# A nanobody against the Bacillota pathogenicity locus protein

The starting design is a 119-residue nanobody (VHH) set against a Bacillota protein annotated as "pathogenicity locus", possibly a single domain of it.

Target: MSDLRNVPGIGAKKEQELMEMGYDSLESLKSADPDELYFRACMKESCQLDKCVLYAFRCAVAYANDPDPDPTKYRWWYFCDKDQTKKEGKAK

Starting nanobody: QVQLQESGGGLVQAGGSLRLSCAASGIISDDYAMAWYRQTPGKQRERIAIIGSDGVIVYVDSVKGRFTISRDDAKNTMYLQMNSLIPEDTAVYYCNLIQLVGGDLEAFWGRGTQVTVSS

Computed backbone of the complex, before any changes:
């Protein structure tokens, strides 16, 4: 069991998929692109996965890049709005 | 396993309002989100609103300010209040619940309810 399991939304299946992609720790996950992770997961399953999987990968990469993560700020549904909120032009 | 049942769909005039309900039954973890999706013929199903178990809400721009998602924890029921309806809101509306069990995501869907907005 790796430290990837510390991320909300990353269970045994997603941990295995990340390891198969070459990401075996939070340190290694820092450089990952969530869109690429989602694409590769879809290719493995030979279907378009629910977008909640993309949101979980966004959450995981953000968590890995936080030097002192507060788990209560890392819920996968917080990361569903990235495509929509990107155009707000508002900081915080 | 979770079962979802939508209700409240129907025919309404443009400018009118409808309230959709989605009752969830079965074993639901503490760590979940519920969402409303809609689908028109020939298009992919789109998420329009989501509410997390912590009460955080996200809307897509096309419904923001007109639709309100809410949840009654005691009844395990999610609602969608739809105001200022326009013909473009005509669609089948689906309830969705996604939960974390042992760190893995499980997704459940309702059968959908038709909403028709006449001009």
């Amino acid at each position: 069991m790796s430290d990837l399991r510390n991320v909300p939304g990353i269970g045994a299946k997603k941990e295995q998929e990340l390891m198969e992609m070459g990401y075996d720790s939070l340190e290694s996950l820092k450089s990952a692109d969530p869109d690429e992770l989602y694409f590769r997961a879809c290719m493995k399953e030979s279907c378009q996965l629910d977008k909640c999987v993309l949101y979980a990968f966004r959450c995981a990469v953000a968590y890995a890049n936080d030097p002192d993560p507060d788990p209560t700020k890392y819920r996968w549904w917080y990361f569903c709005d990235k495509d929509q909120t990107k155009k707000e032009g508002k900081a915080k | 396993q979770v079962q979802l049942q939508e209700s409240g769909g129907g025919l309404v005039q443009a400018g009118g309002s409808l309230r959709l309900s989605c009752a969830a039954s079965g074993i639901i973890s503490d760590d979940y989100a519920m969402a409303w999706y809609r689908q028109t013929p020939g298009k992919q199903r789109e998420r329009i609103a989501i509410i997390g178990s912590d009460g955080v809400i996200v809307y897509v721009d096309s419904v923001k300010g007109r639709f309100t998602i809410s949840r009654d924890d005691a009844k395990n029921t999610m609602y969608l209040q739809m105001n200022s309806l326009i013909p473009e809101d005509t669609a089948v509306y689906y309830c969705n619940l996604i939960q974390l069990v042992g760190g893995d995501l499980e997704a459940f869907w309702g059968r959908g309810t038709q909403v028709t907005v006449s001009s």

Numbering runs sequentially along each chain, not by an antibody scheme. All structures and outcomes here are computed predictions, unverified by measurement.

The nanobody's A33 (CDR1) and I50 (CDR2) rest against the target's helical W76 and W77. Further along CDR2, D54 hydrogen-bonds to target W77 and Y78, while V56 meets Y78 and V58 meets C80. In CDR3, I98 and L105 lie against target C52 and W76, and G103 and D104 bond to the backbone of target G11 and K13. Framework R47 hydrogen-bonds to target Y55.

## 1. D54N

Replacing the CDR2 aspartate with asparagine reduces predicted binding. D54 hydrogen-bonds to target W77 and Y78, whereas the variant cannot be placed reliably. Asparagine is similar in size but neutral, which suggests that the indole NH and phenolic OH prefer a charged acceptor. The starting design remains the current lead.

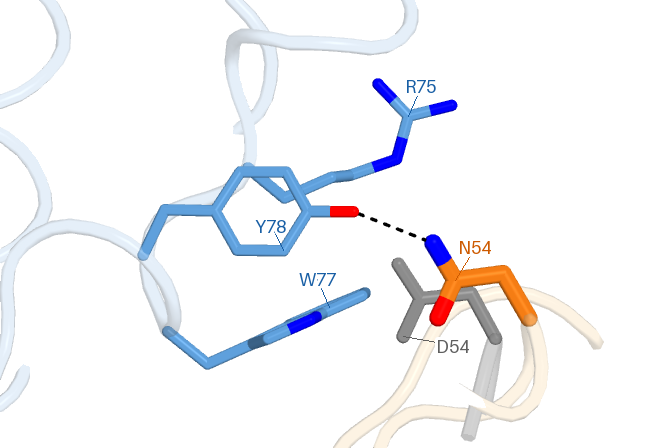
D54N beside target R75, W77 and Y78, with the old side chain in gray, the new in orange and target residues in blue. In every panel, a dashed line is a polar contact in that particular model; the text goes by what most predictions agree on, which may be fewer bonds.

## 2. A33V

With A33V in CDR1, the design ranks worse. The alanine methyl sits against target W76 and W77, and the valine design has no dependable modelled position. A branched side chain may be too bulky beside these rings, so alanine stays.

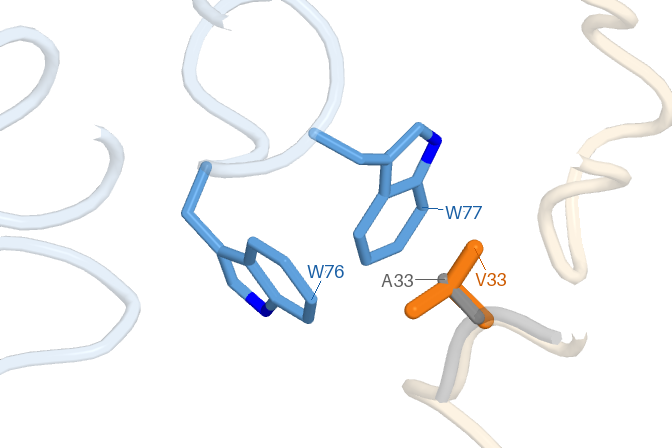
A33V with target W76 and W77.

## 3. D31L and V56L

Together, D31L in CDR1 and V56L in CDR2 improve predicted binding. Where D31 only grazes target R75 and W77, L31 lies against both and against W76. L56 keeps valine's contact with target Y78 and adds W77. Nanobody A33 and I50 lose touch with target W76, while L100 gains it.

Leucine plausibly suits these broad aromatic surfaces, though neither substitution can be credited alone. This design becomes the current lead.

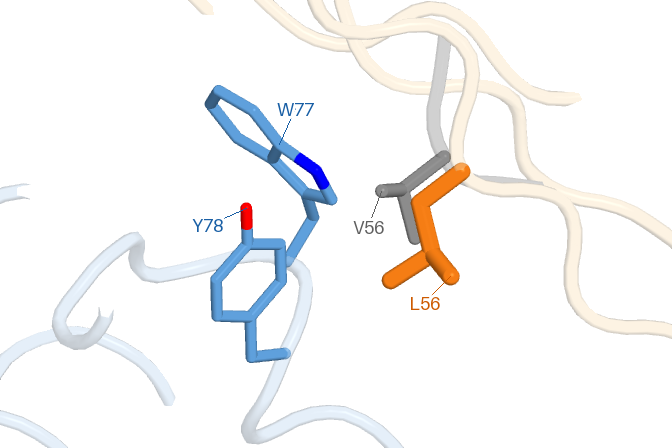
V56L with target W77 and Y78.

## 4. I50L and L105F

Predicted affinity falls sharply when I50L in CDR2 accompanies L105F in CDR3. In the current lead, I50 touches target W77 and C80, and L105 nestles among target G9, C52, A56 and W76. No trustworthy arrangement emerges for the variant. A phenyl ring may overfill that niche, but the altered branching at position 50 could also be responsible. Neither is kept.

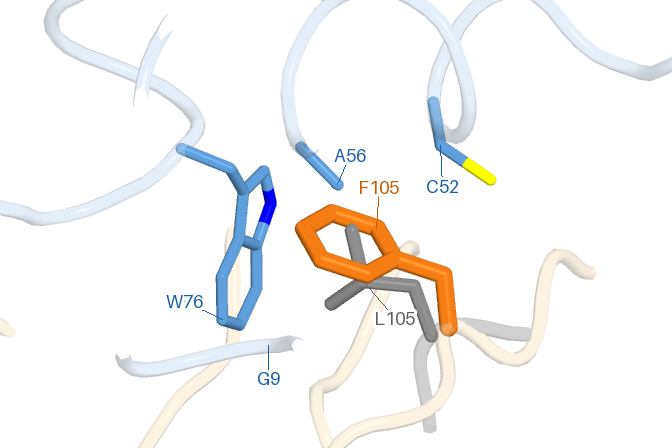
L105F, with the variant laid onto the earlier design's pose, beside target G9, C52, A56 and W76.

## 5. I98S

The CDR3 substitution I98S is expected to help. Isoleucine offers target C52 and W76 only nonpolar contact, while serine stays against C52 and hydrogen-bonds to W76. Tryptophan has a polar NH on its edge, and satisfying it may be worth more than the lost bulk. Although nanobody L105 gives up contact with target G9 and A56, this is the new lead.

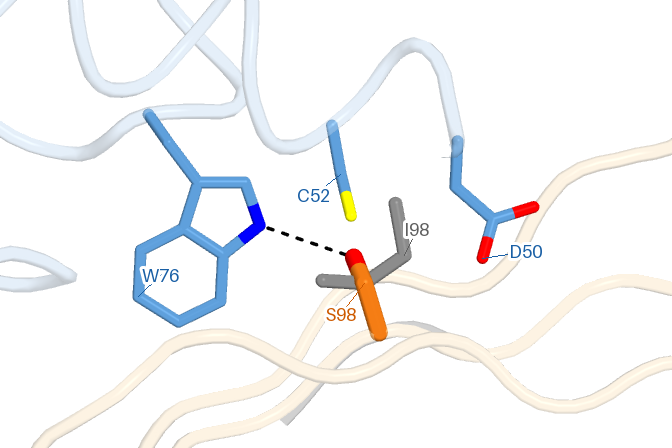
I98S with target D50, C52 and W76.

## 6. D54I

D54I ranks far worse than the current lead. The aspartate's hydrogen bonds to target W77 and Y78 disappear, and the nanobody adopts a different orientation, with I54 against target E36 and R40. An isoleucine side chain cannot hydrogen-bond, so the substitution probably removes an anchor that positions CDR2.

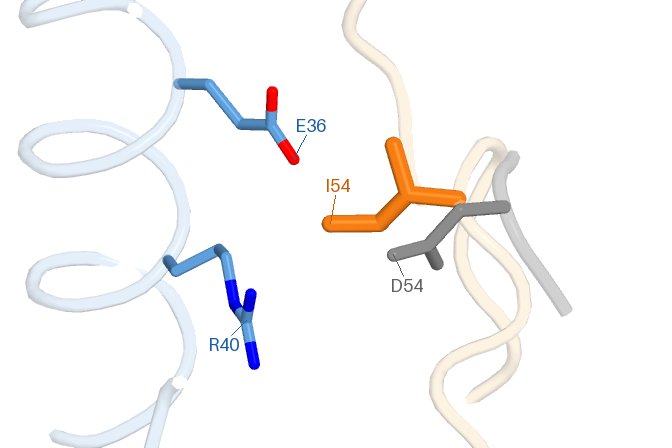
D54I, with the old binder laid onto the new pose, near target E36 and R40.

## 7. G103D and L105V

Predicted affinity rises with G103D and L105V, both in CDR3. D103 preserves glycine's backbone hydrogen bond to target G11 and adds a salt bridge to target R5. V105 retains leucine's contacts with target C52 and W76, touches K14, and bonds through its backbone to G9 and K14. Between them, nanobody D104 gains a salt bridge to target K14.

The added acid complements a basic patch, and the shorter valine may let the loop draw closer, but their contributions are not separated. Both pass into the current lead.

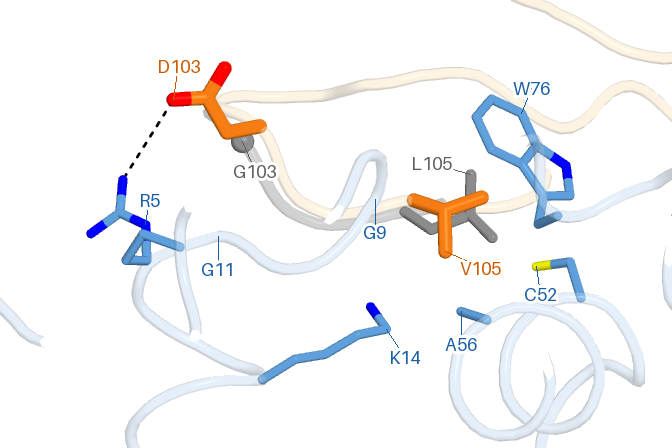
L105V and G103D with target R5, G9, G11, K14, C52, A56 and W76.

## 8. L56T and I57E

The CDR2 pair L56T and I57E greatly reduces predicted binding. L56 spans target W77 and Y78, but threonine reaches only Y78. I57 rests on target K90 and A91 in the current lead, whereas glutamate finds no lasting partner. The nanobody shifts, and its S98 loses the hydrogen bond to target W76. Loss of nonpolar surface at either position is a plausible cause, and both substitutions are dropped.

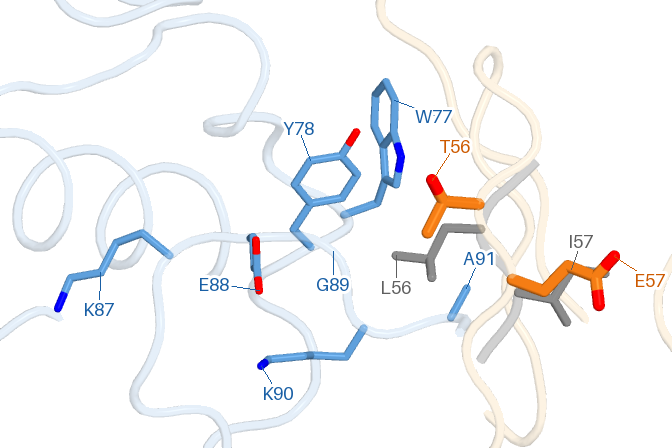
L56T and I57E with target W77, Y78 and K87 through A91.

## 9. S53D and V58Y

With S53D and V58Y in CDR2, predicted binding is essentially unchanged. S53 scarcely reaches target W77, while D53 lies against it and forms a salt bridge with target R75. Y58 keeps valine's contact with target C80 and adds K82. However, nanobody R47 loses its salt bridge to target D81, which may offset the gains. The current lead stands.

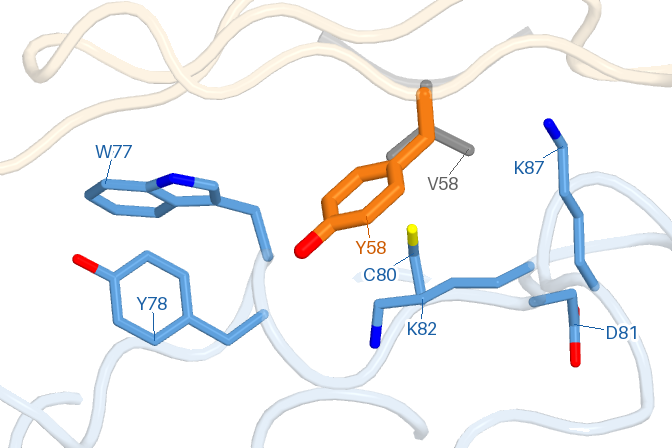
V58Y with target W77, Y78, C80, D81, K82 and K87.

## 10. I57A and D104E

A design combining I57A in CDR2 with D104E in CDR3 is predicted to bind far worse. Alanine loses isoleucine's contacts with target K90 and A91. D104 hydrogen-bonds to the target backbone from G11 through K14 and pairs with the K14 side chain. E104 instead meets only K13, forming a salt bridge, and the nanobody shifts.

Backbone NH groups at the start of a helix suit a precisely placed carboxylate, so one extra methylene may spoil the fit. The truncation at position 57 may also contribute, and neither change is retained.

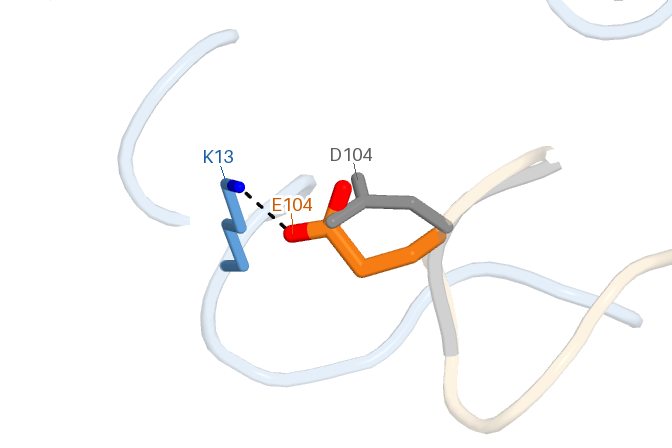
D104E, with the old binder laid onto the new pose, beside target K13.

## 11. D54S and D104E

Pairing D54S with D104E is expected to hurt considerably. In the current lead, D54 forms a salt bridge with target R75 as well as bonding to W77 and Y78. The variant sits differently, with S54 just brushing target E36 and R40, and E104 paired with target K51. Two polar anchors are disturbed at once, so their shares of the loss are unknown. Both aspartates stay.

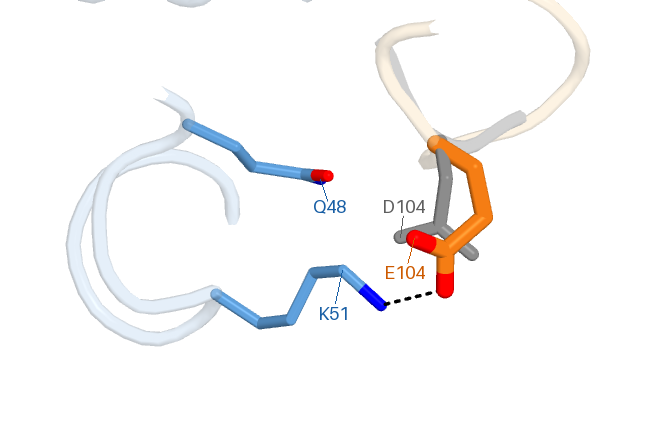
D104E, with the old binder laid onto the new pose, near target Q48 and K51.

## 12. L100E

L100E in CDR3 ranks about the same as the current lead. Glutamate keeps leucine's contact with target W76, and also touches target G9 and hydrogen-bonds to its backbone. The cost of taking a charge partly out of water may cancel the new bond. Leucine is retained.

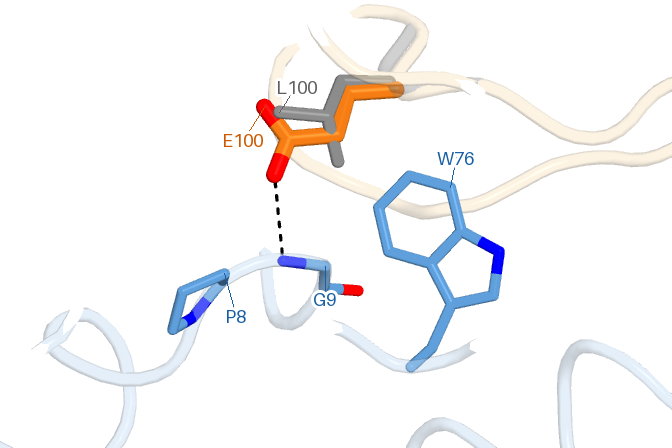
L100E with target P8, G9 and W76.

## 13. L31F and A33L

Predicted affinity falls with the CDR1 substitutions L31F and A33L. F31 keeps leucine's contacts with target R75 and W77 but loses W76. L33 reaches target Y55, W76 and W77, where alanine meets only W77, and nanobody V58 parts from target C80. The added bulk may disturb how the neighbouring loop sits, despite the wider reach at position 33. The lead is unchanged.

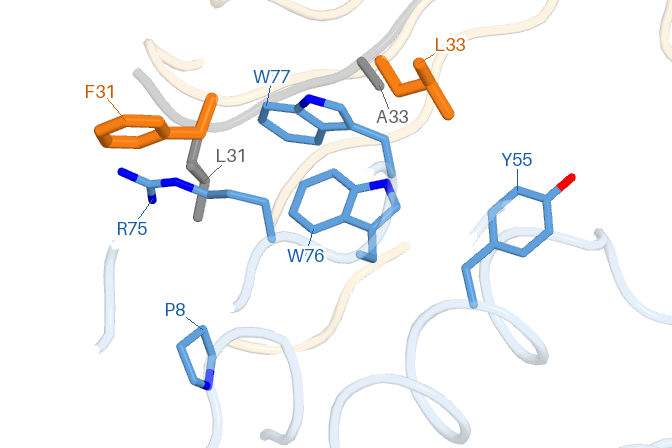
L31F and A33L with target P8, Y55, R75, W76 and W77.

## 14. D54T and I57Y

Introducing D54T and I57Y into CDR2 leaves predicted binding much reduced. The nanobody takes another orientation: T54 lies against target E36, away from the aspartate's partners R75, W77 and Y78, and Y57 lacks isoleucine's hold on target K90 and A91. This fits a need for the carboxylate at position 54, although the tyrosine may share the blame. Neither is adopted.

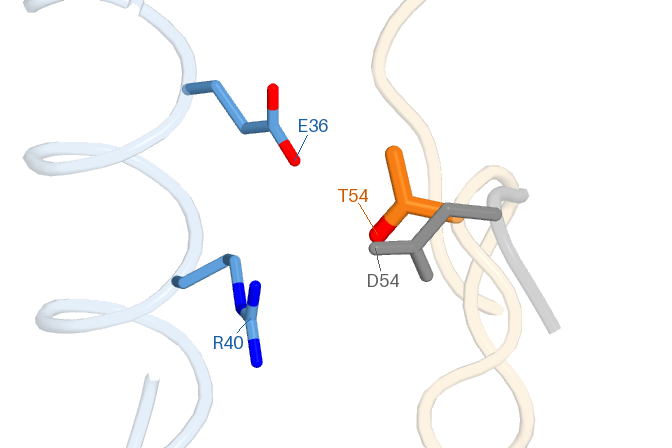
D54T, with the old binder laid onto the new pose, near target E36 and R40.

## 15. G52H and G55P

Replacing two CDR2 glycines, through G52H and G55P, gives a design that ranks worse. H52 makes fuller contact with target W77 than glycine does, but P55 loses the backbone hydrogen bond to target A91. Nanobody R47 also loses its bonds to target Y55, C80 and D81. Proline lacks a backbone NH, and either substitution could restrict a loop shape that glycine allows. Both glycines remain.

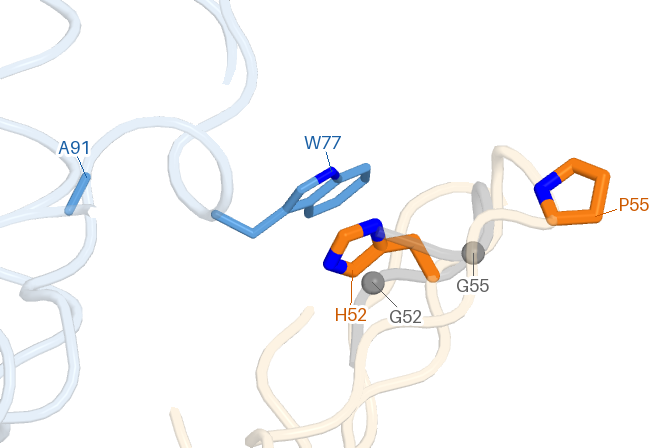
G52H and G55P with target W77 and A91.

## 16. A33I and Q99I

Predicted binding is reduced by A33I in CDR1 together with Q99I in CDR3. Local contacts do not explain this: position 33 still meets target W77, and position 99 still only skims target W76. Elsewhere, nanobody R47 loses a hydrogen bond to target C80, V58 loses contact with that residue, and N96 loses its bond to target D50. As with valine and leucine, extra bulk at position 33 may be unsettling the interface.

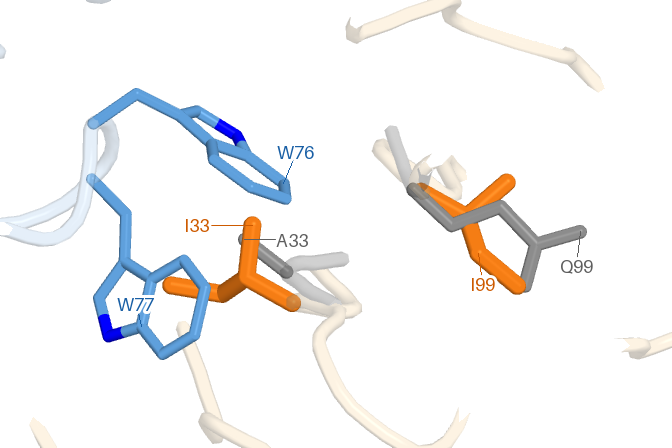
A33I and Q99I with target W76 and W77.

## What this target wants from a binder

The best overall is design 7, which carries D31L, V56L, I98S, G103D and L105V. It ranks far better than the start, and its interface is modelled with confidence.

Final nanobody: QVQLQESGGGLVQAGGSLRLSCAASGIISDLYAMAWYRQTPGKQRERIAIIGSDGLIVYVDSVKGRFTISRDDAKNTMYLQMNSLIPEDTAVYYCNLSQLVGDDVEAFWGRGTQVTVSS

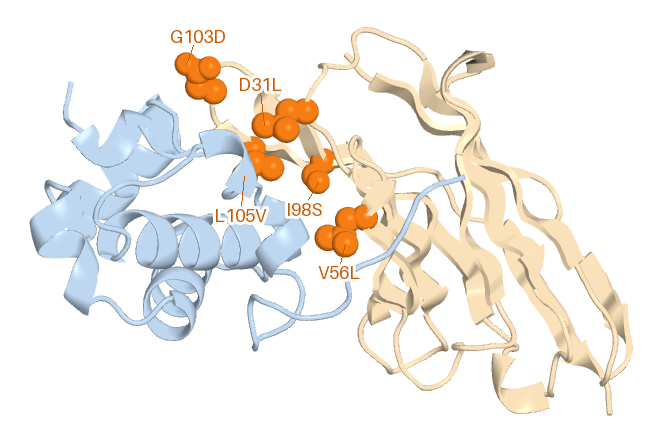
The whole final complex, with the target in pale blue, the binder in pale orange and side chains that differ from the start as orange spheres.

Around target W76, W77 and Y78, the predictions favor moderate nonpolar side chains alongside well-placed polar ones: leucines at nanobody positions 31 and 56, alanine at 33, serine at 98 and, most clearly, aspartate at 54. At the target's basic stretch from R5 to K14, they favor aspartates at nanobody positions 103 and 104, followed by a compact valine. Nanobody G55 and I57 hold the target's tail around A91, and framework R47 engages target Y55, C80 and D81.

The predictions argue against replacing nanobody D54 or enlarging A33. On the less certain evidence of paired substitutions, they also disfavor lengthening D104, replacing I57 or the CDR2 glycines, and placing phenylalanine at 105. Nanobody positions 53, 58 and 100 tolerate the changes tried, but their extra contacts bring no clear predicted gain.